How does a protein grip a patch made of strand edges and loops, where small greasy side chains sit among charged ones and exposed backbone? That is the problem posed by this site on OsmE, an osmotically inducible lipoprotein from Stutzerimonas nitrititolerans.

The target sequence: MLKHAFIAIGLVTAVSGCASNSQNPLDRVTYRGEPLVKDVKHGMSQERVLALGGEPSSVTPRTARPGLCQEYVLYHDGHETPYYVTFDSSGHVDGKGFLTCAQMEENQR

The starting binder, a nanobody numbered sequentially along its chain: EVQLVESGGGLVQPGGSLRLSCAASGVTLSIVAMGWFRQAPGKGREFVATHSSSGGTDRTNYADSVKGRFTISRDNAGNSVYLQMNSLRAEDTAVYYCLFLGRTTGGPILYYEYWGQGTQVTVSS

Backbone model:
Amino acid sequence: MLKHAFIAIGLVTAVSGCASNSQNPLDRVTYRGEPLVKDVKHGMSQERVLALGGEPSSVTPRTARPGLCQEYVLYHDGHETPYYVTFDSSGHVDGKGFLTCAQMEENQR
Amino acid sequence: EVQLVESGGGLVQPGGSLRLSCAASGVTLSIVAMGWFRQAPGKGREFVATHSSSGGTDRTNYADSVKGRFTISRDNAGNSVYLQMNSLRAEDTAVYYCLFLGRTTGGPILYYEYWGQGTQVTVSS
Repeated sequence: MLKHAFIAIGLVTAVSGCASNSQNPLDRVTYRGEPLVKDVKHGMSQERVLALGGEPSSVTPRTARPGLCQEYVLYHDGHETPYYVTFDSSGHVDGKGFLTCAQMEENQR
Repeated sequence: EVQLVESGGGLVQPGGSLRLSCAASGVTLSIVAMGWFRQAPGKGREFVATHSSSGGTDRTNYADSVKGRFTISRDNAGNSVYLQMNSLRAEDTAVYYCLFLGRTTGGPILYYEYWGQGTQVTVSS
């Protein structure tokens, strides 16, 4: 799993991320069963996301574009990782990933 | 209806200071973050500063271009946010907009962004 997932995506993001935050490529595998990971899709309403994952650990206004960013902490086998879900100005999902909202915002500057 | 009213803009010489204020009225939501954005003529809206109390820890964040010169703050009641702008430069000339992030206090949890009408800041000798 790691070897195949690592080859193209992990190396490219690590190299191009000298001034940016990289996601751990294994998190998509480790947390694949989490509702926020498997079921959140582009265009999904805020209500639906909250039904899937509950209340986020924090919420912040987006800085690179209008909207908001919800930050979660996902747990698996005693490990935890940050997970963000971003919403556009109309309240619909337009992004998700294994970073804090602050890290995600740094990448979009 | 929620209304945000900015004040404190104006004309100032380079090196001068201004203090912007933004007061919220009609808010029935819990205010969990506040911020300031600006828009110069012909440009997109640019992040300036945010203050968030979401997640139980107060956090501030500043655009690199304003760090050390601008300070965001809020009153203890949480209905007003301020931007102290020191050492102003010509490139700080813009319309400044405040923003509030609200969280519902009953029923399903939802988050809403509210924007003010803007206040003009002009830095010119």

Every complex here is a model, and every outcome a prediction drawn from it, with nothing measured. Each round alters the baseline, the best binder so far.

Is the binder improved by changing glycine 55 to tryptophan? It appears not; predicted binding worsens sharply. This CDR2 glycine only grazes the target's Ser57 and Ser58, and the variant finds no convincing docked position. There may be no room for so large a ring.

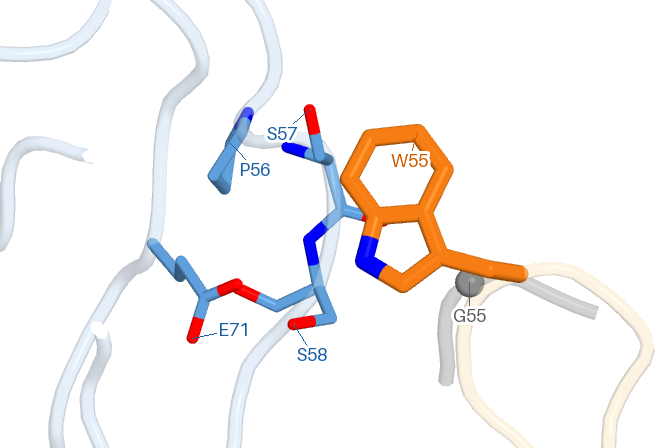
Glycine 55 to tryptophan, laid onto the earlier pose near the target's Ser57 and Ser58, with the old side chain gray, the new one orange and target residues blue. Throughout, dashed lines are the polar contacts of just the one model drawn; some don't hold up in repeat predictions, and the text doesn't count them.

Does alanine 33 to isoleucine hold the target more firmly than the baseline does? No, less firmly, the model predicts. This CDR1 alanine rests against the target's Pro61, and with isoleucine the pose becomes uncertain, suggesting a space too tight for branching.

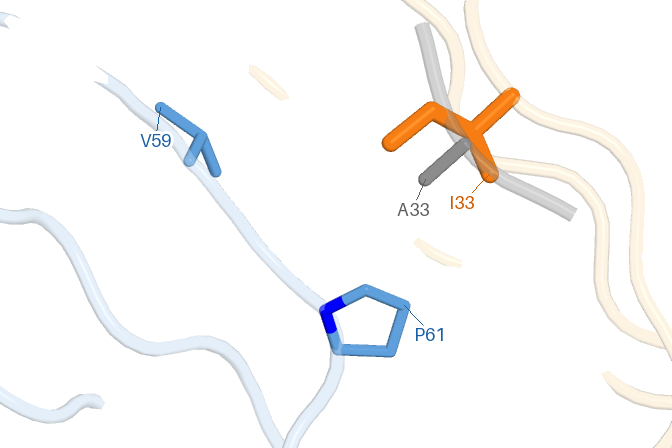
Alanine 33 to isoleucine, beside the target's Val59 and Pro61.

Gain, loss or no change from leucine 99 to phenylalanine? A predicted gain, making this the new baseline. Both CDR3 side chains touch the target's Pro61, but a flat aromatic face may suit the proline ring better. The framework's Phe37 and Trp115 also reach the target's Pro66, although the binder's Ser54 loses its hydrogen bond.

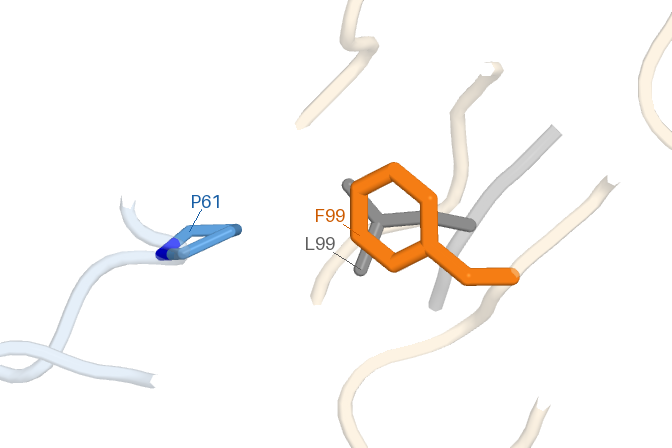
Leucine 99 to phenylalanine, with the target's Pro61.

Would leucine 110 to tyrosine help or hurt? It is predicted to help, and joins Phe99 in the baseline. Like the leucine, this CDR3 tyrosine lies against the target's Gln46 and Glu47, polar neighbors that may welcome a hydroxyl-bearing ring. The pose also shifts, restoring the hydrogen bond from the binder's Ser54 to the target's Val59 backbone.

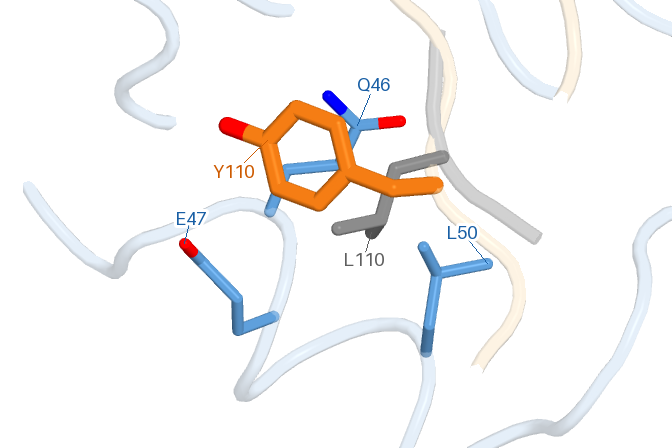
Leucine 110 to tyrosine, near the target's Gln46, Glu47 and Leu50.

Does arginine 103 to asparagine improve the binder? Apparently not; modeled binding weakens. The CDR3 arginine forms a salt bridge with the target's Glu55, while the shorter, neutral asparagine makes no lasting contact. Losing that charge pair probably contributes.

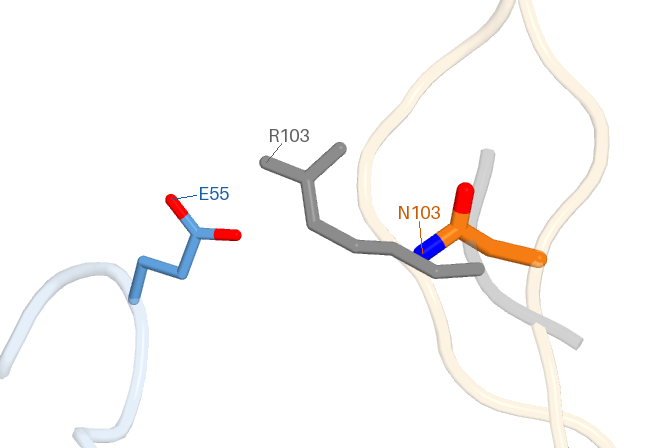
Arginine 103 to asparagine, with the target's Glu55.

Is the target held more firmly after glycine 107 to arginine? No, far less firmly, by prediction. Neither residue keeps in touch with the target, so direct contacts don't explain it. Perhaps CDR3 needs glycine's flexibility here.

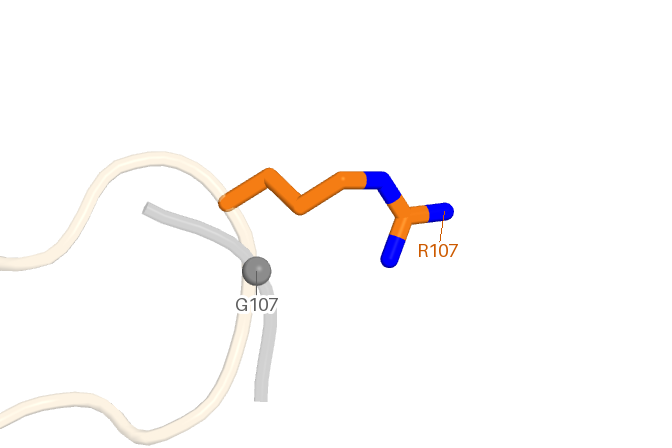
Glycine 107 to arginine, with no target residue close enough to draw.

Is isoleucine 109 to phenylalanine a gain, a loss or neither? A large predicted loss. The CDR3 isoleucine nestles against the target's Leu50 and Glu55, but the ring keeps only Glu55. A compact, branched shape seems the better match for the leucine.

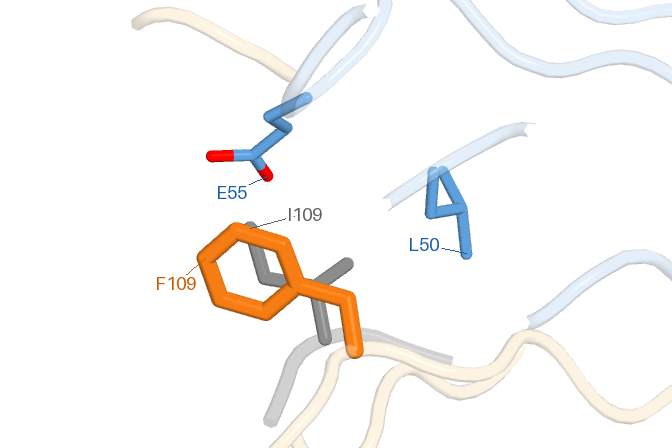
Isoleucine 109 to phenylalanine, beside the target's Leu50 and Glu55.

Would tyrosine 111 to phenylalanine help or hurt the interaction? Neither, really; the prediction is about level, and tyrosine stays. This CDR3 position keeps its backbone hydrogen bond to the target's Gln46 and its packing against Pro56 and Val59, adding some against Gln46 and Leu50. The hydroxyl looks dispensable.

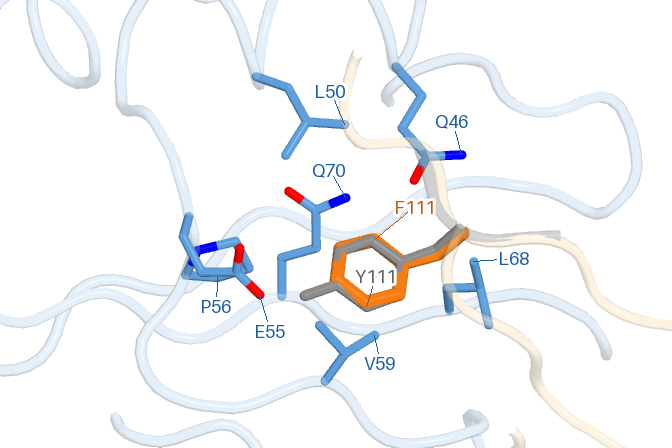
Tyrosine 111 to phenylalanine, among the target's Gln46, Leu50, Pro56 and Val59.

Is the binder improved by tyrosine 111 to methionine? It appears not; predicted binding falls steeply. Where either ring settles against the target's Pro56 and Val59, methionine yields no reliable pose. It is hydrophobic too, so the rigid aromatic shape probably matters.

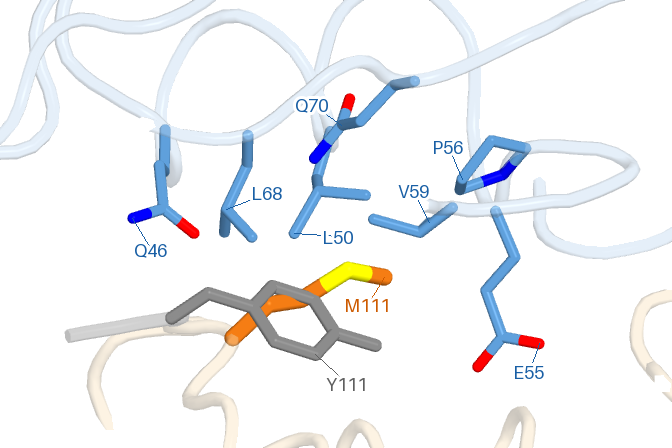
Tyrosine 111 to methionine, among the target's Gln46, Pro56 and Val59.

Does arginine 103 to tyrosine give a firmer hold than the baseline? No, a looser one in the model. The salt bridge to the target's Glu55 disappears and the ring finds no stable partner. As with asparagine, the binder's Ile109 also slips off the target's Leu50.

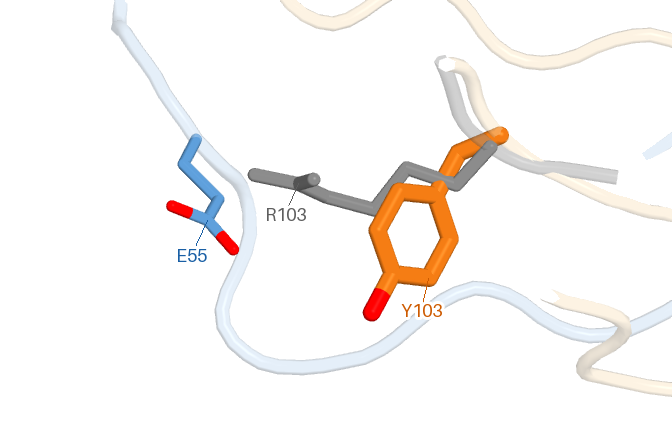
Arginine 103 to tyrosine, with the target's Glu55.

Gain, loss or no change from serine 54 to isoleucine together with tyrosine 110 to phenylalanine? A large predicted loss, with no dependable pose. In the baseline, the CDR2 serine touches the target's Ser58 and hydrogen-bonds to its Val59 backbone, while the tyrosine covers Gln46 and Glu47. Both substitutions remove a hydroxyl, and their effects cannot be separated.

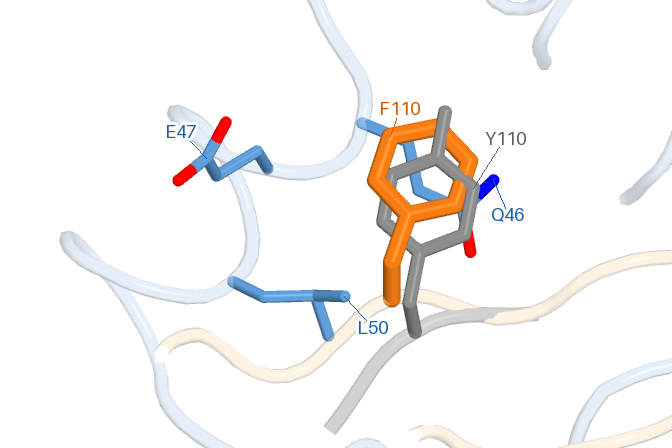
Tyrosine 110 to phenylalanine, near the target's Gln46, Glu47 and Leu50.

Would arginine 103 to histidine help or hurt? It hurts badly in the prediction. Short and mostly uncharged, histidine does not replace the bridge to the target's Glu55. The binder's Ser54 also lets go of the target's Ser58 and Val59, which may explain the steeper fall.

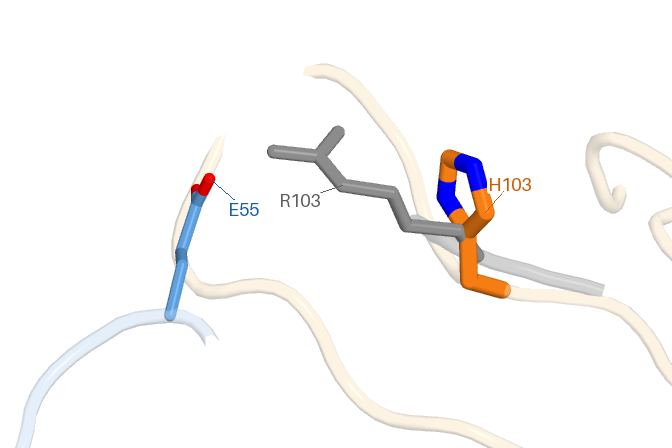
Arginine 103 to histidine, with the target's Glu55.

Does serine 52 to alanine make a better binder? It seems not; computed binding worsens. This CDR2 serine only brushes the target's Val59 and Thr60, yet with alanine the nearby Ser54 loses its contacts too. The hydroxyl may help hold the loop against the target's strand.

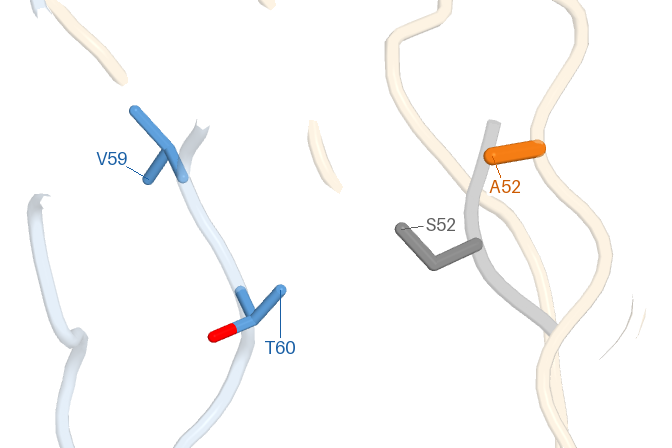
Serine 52 to alanine, near the target's Val59 and Thr60.

Does isoleucine 109 to tyrosine leave the target more firmly bound? No, much less firmly, the model says. Tyrosine gains a backbone hydrogen bond to the target's Glu55 but, like phenylalanine, gives up Leu50, and the binder's Arg103 loses its salt bridge. Rings seem to fit poorly here.

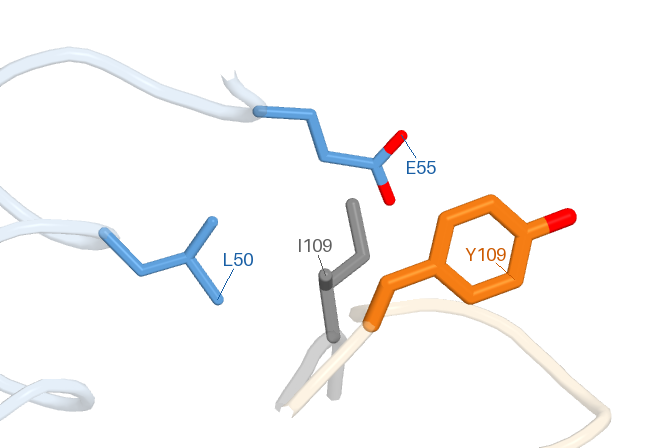
Isoleucine 109 to tyrosine, beside the target's Leu50 and Glu55.

Gain, loss or no change from leucine 101 to tyrosine together with arginine 103 to serine? A predicted gain, and both enter the baseline. In CDR3, Leu101 touches the target's Val59, Thr60 and Leu68, whereas tyrosine lies against Gly67 and Leu68 and hydrogen-bonds to the Gly67 backbone. The binder's Ser52 also gains a bond to the target's Val59 backbone.

Ser103 has no steady partner, so the Glu55 bridge is evidently expendable in this combination. The new hydrogen bonds may compensate, but neither substitution is tested alone.

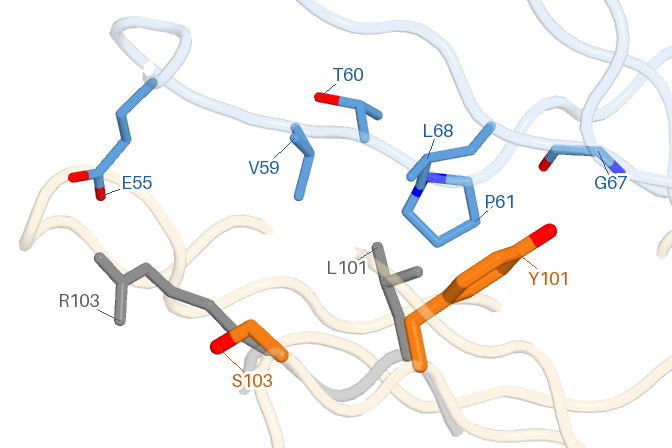
Leucine 101 to tyrosine and arginine 103 to serine, with the target's Glu55, Val59, Gly67 and Leu68.

Would tyrosine 101 to isoleucine, paired with tyrosine 110 to phenylalanine, help or hurt? The pair is predicted to hurt a great deal. Ile101 touches the target's Pro61 and Leu68 but loses the Gly67 hydrogen bond, while Phe110 keeps Gln46 and Glu47 and adds Leu50. The binder's Ser52 and Arg59 also lose their bonds to the target's Val59. Vanishing hydrogen bonds are a plausible cause, though neither substitution can be singled out.

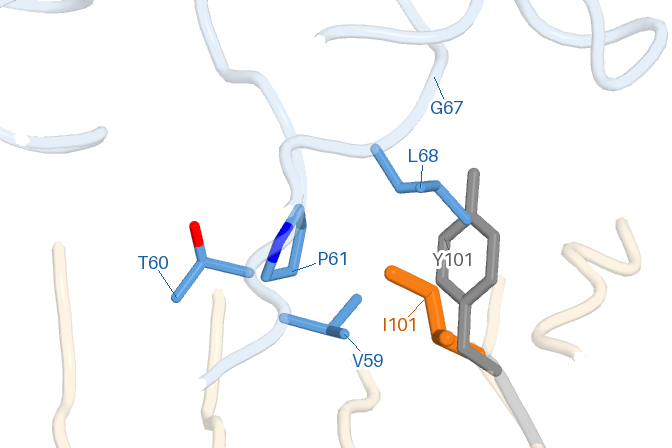
Tyrosine 101 to isoleucine, near the target's Pro61, Gly67 and Leu68.

Is the binder improved by arginine 59 to tyrosine? It appears not; predicted binding is far weaker. This CDR2 arginine hydrogen-bonds to the backbone of the target's Val59, and the variant has no trustworthy pose. A stiff ring probably cannot mimic arginine's long, flexible reach.

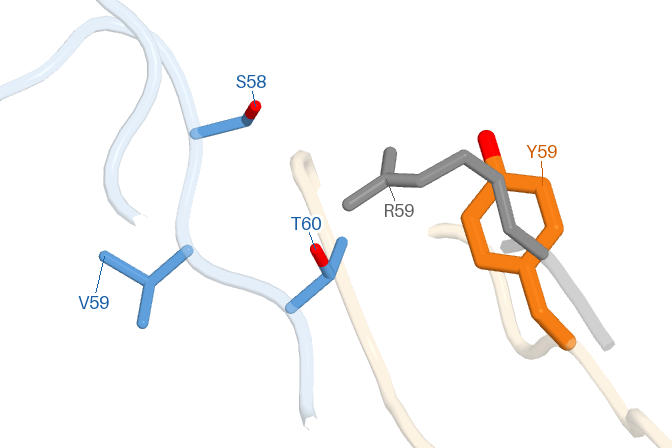
Arginine 59 to tyrosine, beside the target's Ser58, Val59 and Thr60.

Does serine 54 to glutamine tighten the hold on the target? No, it is predicted to loosen it greatly, leaving no clear pose. Glutamine can form hydrogen bonds too, so its length is the likely trouble where serine tucks against the target's Ser58 and Val59. That would also fit the earlier variant carrying the bulkier Ile54.

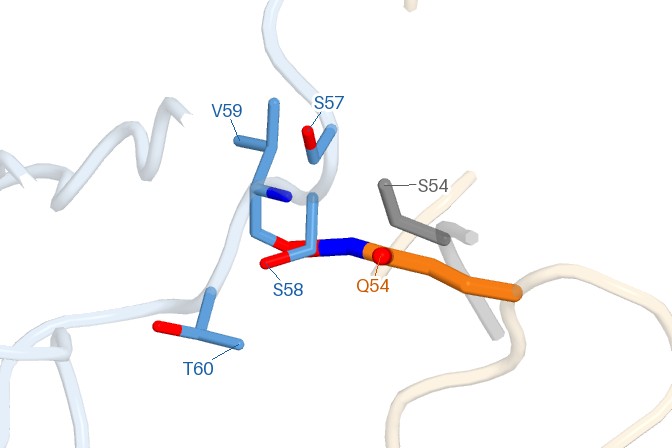
Serine 54 to glutamine, beside the target's Ser57, Ser58 and Val59.

The best design overall carries Phe99, Tyr101, Ser103 and Tyr110. It is predicted to bind far better than the starting nanobody, with moderate confidence in the modeled interface.

Its sequence: EVQLVESGGGLVQPGGSLRLSCAASGVTLSIVAMGWFRQAPGKGREFVATHSSSGGTDRTNYADSVKGRFTISRDNAGNSVYLQMNSLRAEDTAVYYCFFYGSTTGGPIYYYEYWGQGTQVTVSS

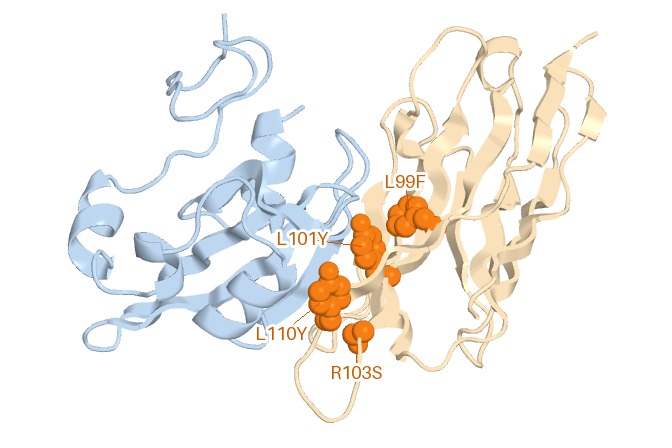
The whole final complex, with the target pale blue, the binder pale orange and the side chains that differ from the start as orange spheres.

So what does this target want? The predictions favor aromatic rings at selected binder positions: Phe99 on the target's Pro61, Tyr110 over its Gln46 and Glu47, and tyrosine or phenylalanine at 111 against its Pro56 and Val59. They also favor hydrogen bonds to exposed target backbone, with the binder's Ser52, Ser54 and Arg59 meeting Val59, and Tyr101, introduced alongside Ser103, meeting Gly67. A branched Ile109 suits the target's Leu50.

The models disfavor extra bulk at binder positions 33, 54 and 55, rings at 59 and 109, methionine at 111 and arginine in place of Gly107. Giving up Arg103's salt bridge is costly in every lone substitution tried, and is favored only in the pairing of Ser103 with Tyr101.